# Minibinder substitutions against a schistosomatid glucosamine 6-phosphate N-acetyltransferase

A phenylalanine on a largely nonpolar helix face marks this site on glucosamine 6-phosphate N-acetyltransferase from Schistosomatidae, the target of a 63-residue minibinder. All structures and binding effects described here are predicted by computation, and none is measured in the laboratory.

Target sequence: MAVLSLFDPLILEHINCSELIKKHVVHINFQSPKTIPKLRPLLSSDYDYLALLKQLTVVGKIEQREFDERFSLMASCLDTYFIVVLEDATTSRIIGAATLFIELKFIHQCSKRGHIEDVIVDSRYRGMNFGRLCVQQLILLIFYFHYFYFENSIEHMNYS

Starting binder sequence: NAEKVLEFYNEVVARGSKVKALWMVYELPGDNPYKALVRLTLHYYKGSVEVRDLEVDESNDAQ

The phenylalanine, target F143, shares its helix with R132, V135 and I139. The binder's first helix lies against these neighbours, while its first strand pairs with the target strand at K112, G114 and I116. Each step is made from the running best, initially the starting design, and compared with it.

## Step 1: G30S

Predicted binding is unchanged by G30S. This binder loop position trades a backbone hydrogen bond with target H108 for a bond to the backbone of Q109, and binder D31 loses contact with Q109. The changes may roughly cancel, and glycine stays.

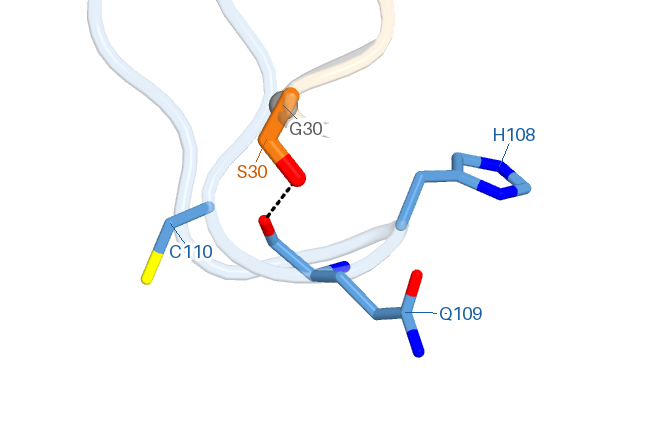
G30S beside target H108, Q109 and C110, with the old residue in gray, the new side chain in orange and target residues in blue. The close-ups each come from a single predicted structure, whose polar contacts are dashed; the discussion ignores those that don't recur across predictions.

## Step 2: P29H and P33E

Together, P29H and P33E are predicted to weaken binding. In the original binder loop, the P29 backbone hydrogen-bonds to target H146, and P33 rests against target Y147 and F150. The variant cannot be placed reliably and is dropped. A charge may suit that aromatic surface poorly, but either substitution could be responsible.

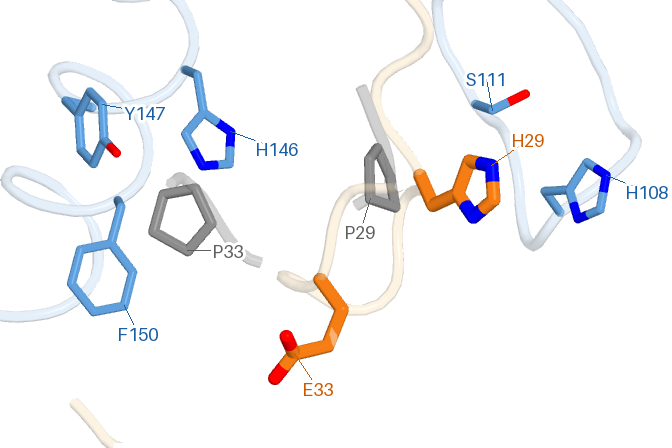
P29H and P33E with target H108, S111, H146, Y147 and F150.

## Step 3: N10D and V25Q

The pair N10D and V25Q leaves predicted binding about the same. On the binder helix, a hydrogen bond to target R132 becomes a salt bridge. On the strand, glutamine keeps valine's contact with target R113 but loses H115. The binder also shifts, so offsetting effects are possible. Neither substitution is kept.

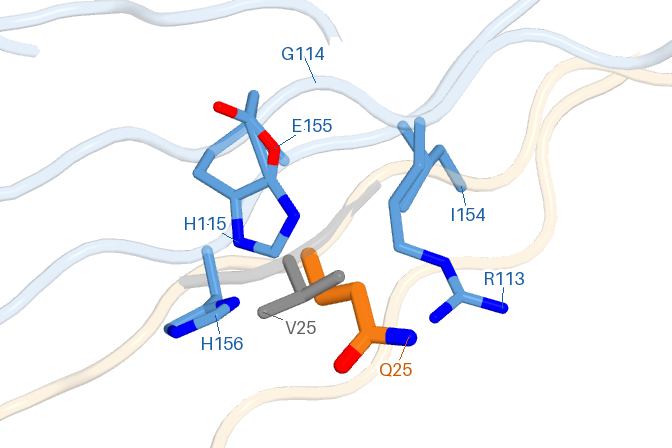
V25Q beside target R113, G114 and H115.

## Step 4: M24E and P33I

The variant carrying M24E and P33I is inferior by the score and is set aside. Binder M24 pairs its backbone with target I116 and packs against I116 and V135, while binder P33 meets target Y147 and F150. No dependable arrangement emerges for the variant. Burying glutamate among aliphatic side chains is plausibly costly, although its effect cannot be separated from that of P33I.

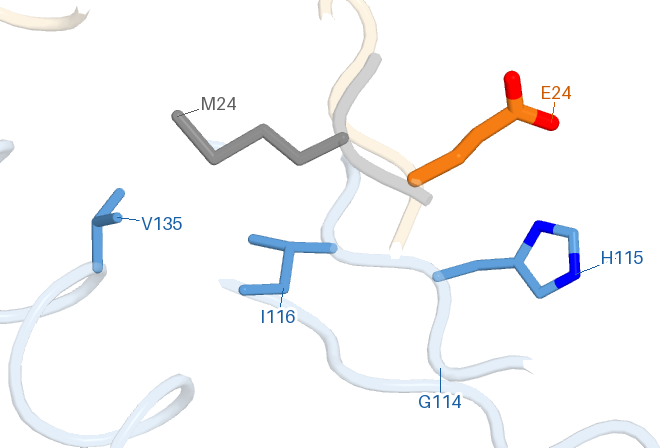
M24E, overlaid on the earlier design's pose, with target G114, H115, I116 and V135.

## Step 5: W23R and Y26I

With W23R and Y26I, predicted binding is greatly improved, and the variant becomes the running best. Both lie on the binder's first strand. Where tryptophan only grazes target I116, arginine hydrogen-bonds to H115 and forms a salt bridge with E117. Isoleucine preserves tyrosine's backbone bond to target G114 and its packing against I139, I142 and F143.

Contacts also change near the binder's N-terminus: N1 and A2 reach target F143, A2 leaves target I139, and E3 hydrogen-bonds to target H24. Charge pairing and a more compact hydrophobic side chain could both contribute, but neither substitution is tested alone.

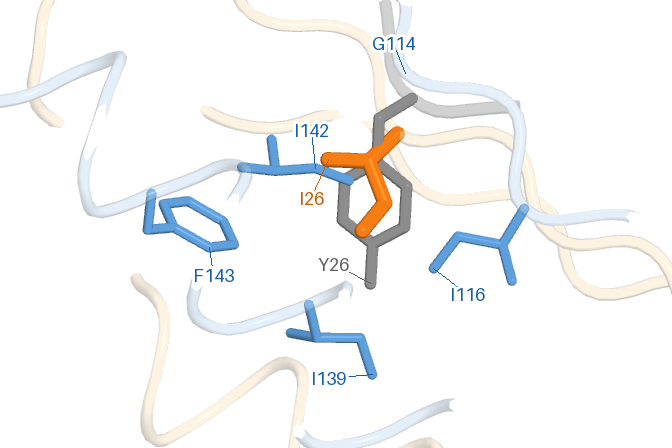
Y26I among target G114, I116, I139, I142 and F143.

## Step 6: M24I

M24I is expected neither to help nor to hurt. Isoleucine retains this strand position's backbone bond and packing with target I116 but lacks methionine's contact with target I139. That longer reach appears dispensable, and the running best keeps methionine.

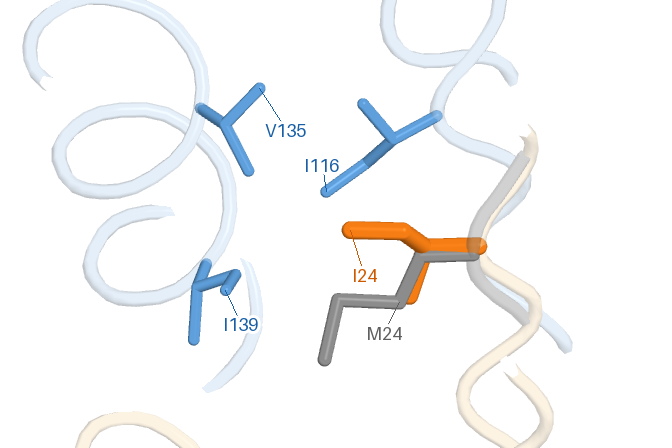
M24I with target I116, V135 and I139.

## Step 7: Y9A

Y9A is level with the running best by the score and is not adopted. Tyrosine on the binder helix covers target R132, V135, Q136 and I139, whereas alanine scarcely reaches I139. Binder E3 also loses its hold on target H24. The contacts do not explain why these losses cost so little.

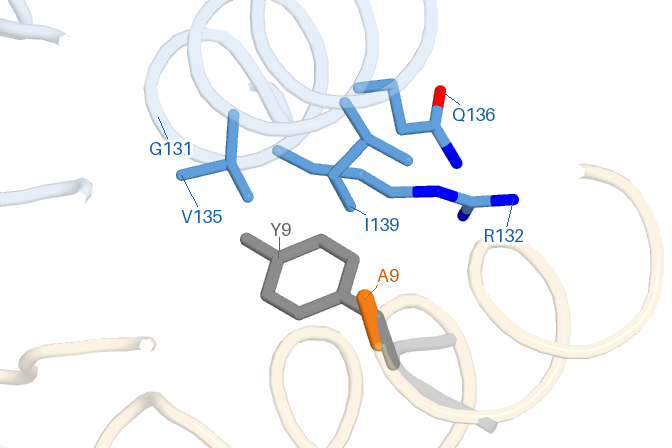
Y9A facing target R132, V135, Q136 and I139.

## Step 8: L22I

After L22I, predicted binding is essentially unchanged. Leucine on the first strand only brushes target I116, E117 and V119, while isoleucine settles against V119. Binder N10 also gains packing on target R132. These additions seem too minor to matter, and leucine remains.

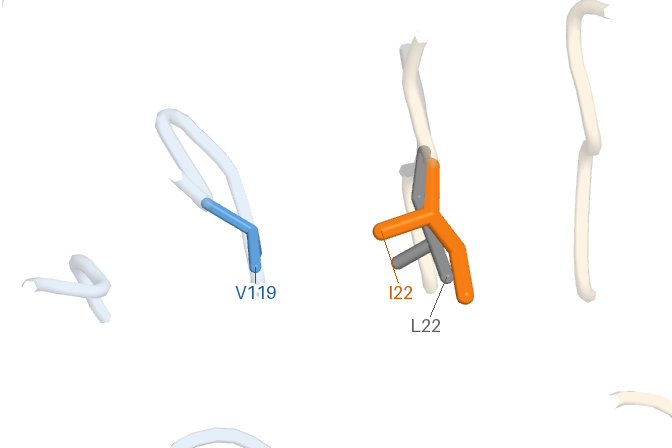
L22I beside target V119.

## Step 9: P29T and P33T

Combining P29T and P33T has no clear effect on predicted binding. At binder position 29, threonine rests on target H108, which proline only skims. At position 33, contact with target F150 disappears, while binder Y34 gains target H146. The loop apparently tolerates losing its prolines, although the running best retains both.

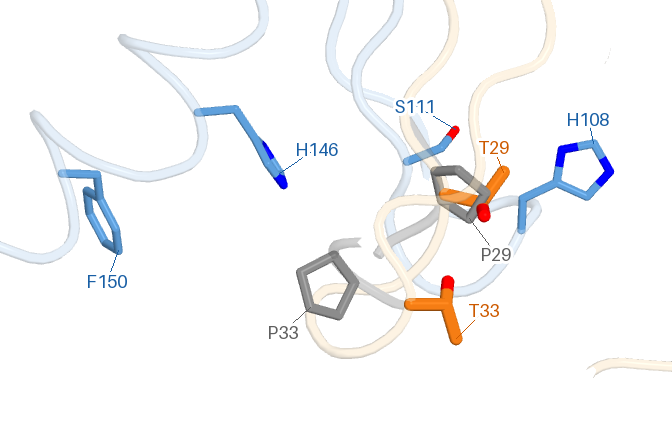
P29T and P33T with target H108, S111, H146 and F150.

## Step 10: Y9L and V49I

Y9L with V49I is neither superior nor inferior by the score, and neither is carried forward. Of tyrosine's target partners, leucine keeps only V135. Position 49, on the binder's third strand, makes no lasting target contact in either form. Elsewhere, binder L22 gains target V135 and binder Y45 bonds to target R126, while binder I26 loses target I139. As with alanine, the result suggests that position 9 does not need an aromatic ring.

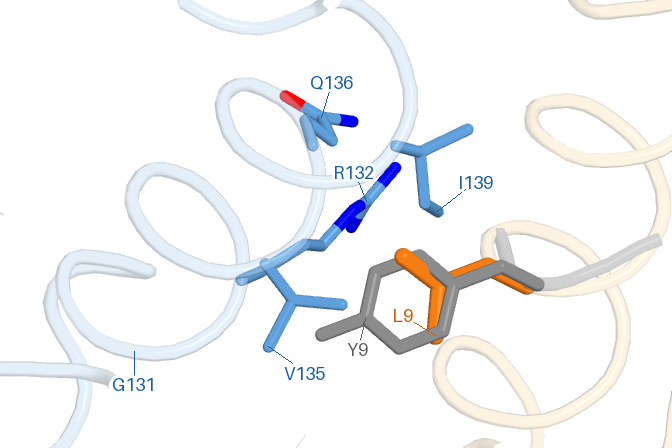
Y9L facing target R132, V135, Q136 and I139.

## Step 11: E7Y

Predicted binding holds steady with E7Y. Glutamate on the binder helix lies against target H24, whereas tyrosine finds no stable partner. Binder E3 loses its hydrogen bond to that histidine, and binder N10 gains packing on target R132. Position 7 seems to contribute little, and glutamate stays.

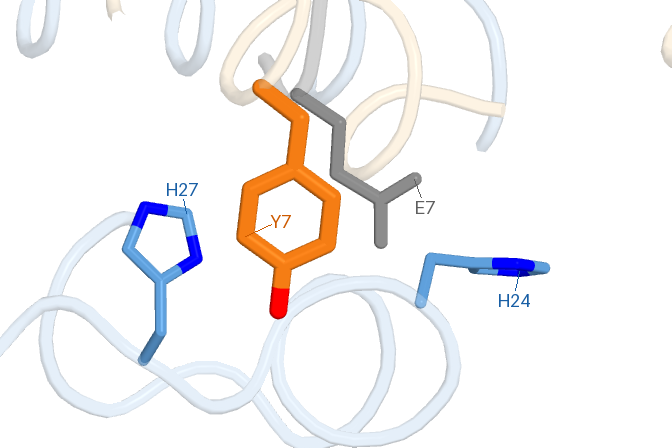
E7Y near target H24 and H27.

## Step 12: N1M

N1M is predicted to strengthen binding and enters the running best. The binder's first residue lies against target F143 both before and after. Methionine's flexible, nonpolar side chain probably suits the aromatic ring better than asparagine's amide. More distant changes may also count: the binder P33 backbone gains a hydrogen bond to target H146, and binder L28 loses target I142.

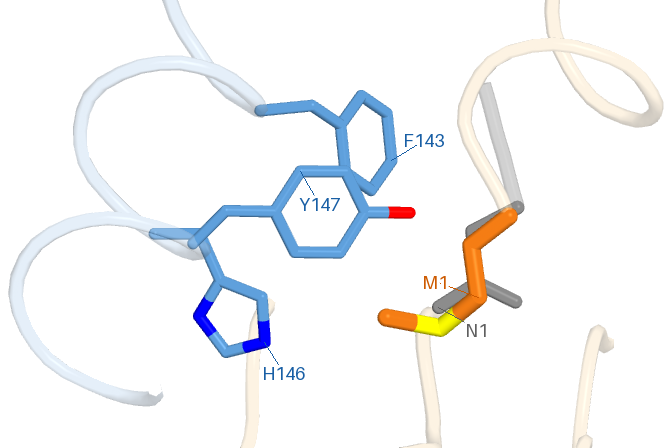
N1M with target F143, H146 and Y147.

## Step 13: A14K

A14K makes no appreciable difference to predicted binding and is not kept. Alanine at this binder helix position has no persistent target contact, and lysine only just reaches target R132. The like charges presumably meet too loosely to impose a penalty.

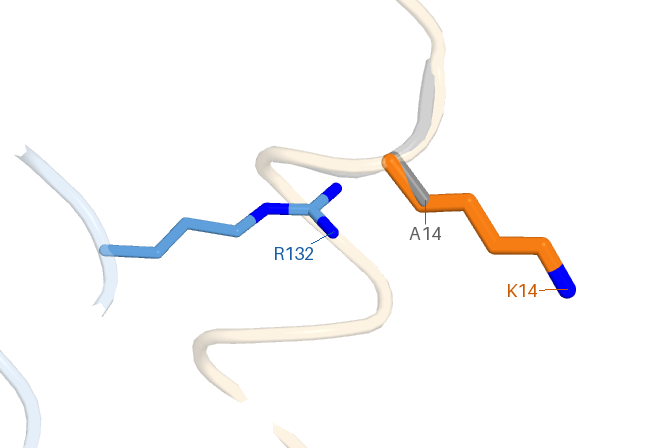
A14K near target R132.

## Step 14: N10Y

Predicted binding is sharply reduced by N10Y, so asparagine stays. From the binder helix, it hydrogen-bonds to target R132, Q136 and the backbone of H24. Tyrosine packs against R132 and Q136 but bonds only to Q136. The binder shifts, separating its E3 from target H24 and its Y9 from target Q136. The ring is probably too bulky for this polar junction.

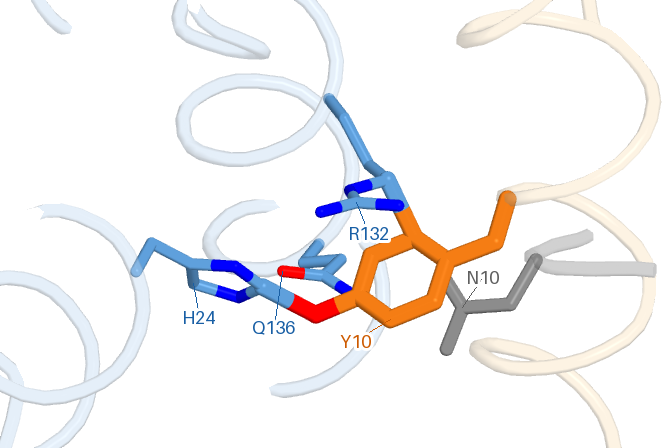
N10Y with target H24, R132 and Q136.

## Step 15: N10V

N10V is expected to hurt binding severely and is discarded. Valine's side chain cannot reproduce asparagine's hydrogen bonds to target H24, R132 and Q136, and the variant has no trustworthy placement. Small size alone therefore seems insufficient. A preference for a compact polar residue also fits the aspartate tolerated in step 3, although that variant includes V25Q and derives from the starting design.

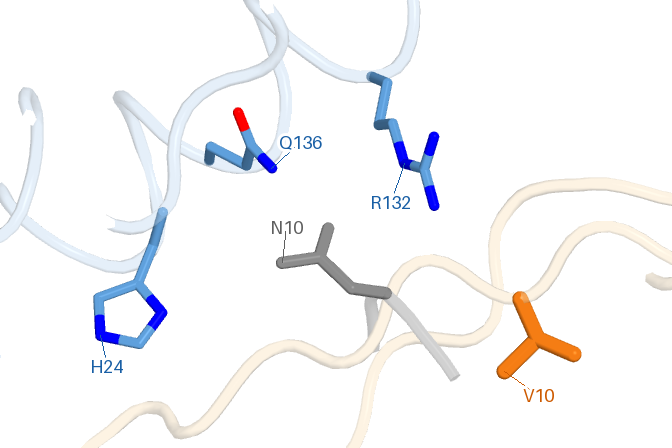
N10V, overlaid on the earlier design's pose, with target H24, R132 and Q136.

## Step 16: A2V

A2V leaves predicted binding unchanged. At the start of the binder helix, either side chain rests on target F143, and with valine, binder L6 loses target L140. The added bulk brings no apparent benefit, so alanine is retained.

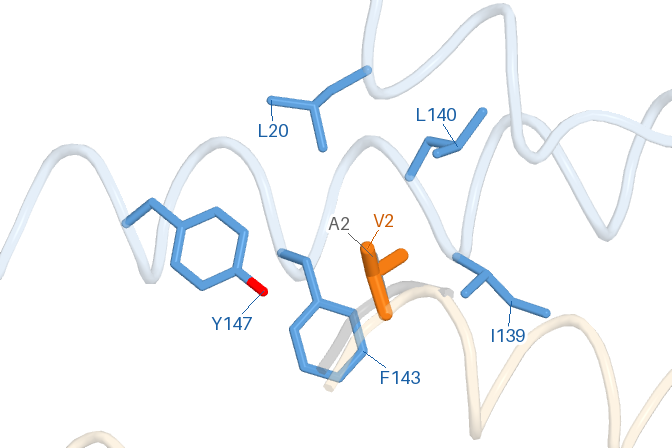
A2V among target L20, I139, L140, F143 and Y147.

## The design with N1M, W23R and Y26I

The best design overall comes from step 12 and carries N1M, W23R and Y26I. It is far superior to the start by the score, and its interface is predicted with confidence.

Final binder sequence: MAEKVLEFYNEVVARGSKVKALRMVIELPGDNPYKALVRLTLHYYKGSVEVRDLEVDESNDAQ

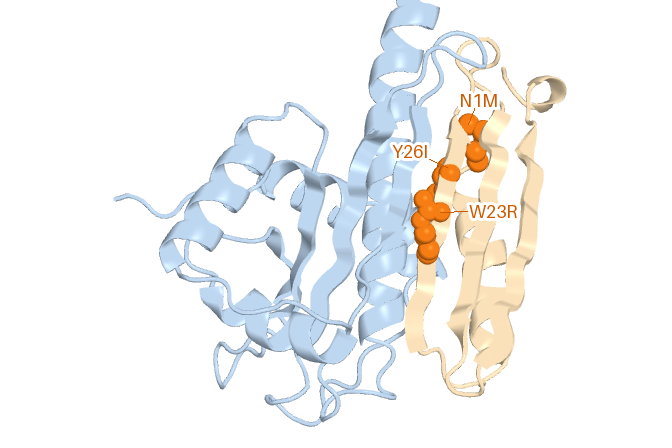
The whole final complex, with the target in pale blue, the binder in pale orange and the N1M, W23R and Y26I side chains as orange spheres.

The predictions favor a binder strand whose positions 24, 26 and 28 pair with the backbone of target I116, G114 and K112 and present nonpolar side chains to the target helix. Arginine at binder position 23, facing target H115 and E117, is favored jointly with isoleucine at 26. Around target F143, methionine is preferred to asparagine at binder position 1. On the binder helix, position 10 calls for a compact hydrogen-bonding side chain, with asparagine linking target H24, R132 and Q136.

Binder positions 2, 7, 9, 14, 22 and 30 tolerate the replacements tried, without predicted gain. The clearest thing to avoid is a bulky or nonpolar residue at position 10. Glutamate at binder position 24 or 33, beside hydrophobic target surfaces, also warrants caution, though that evidence comes only from paired substitutions.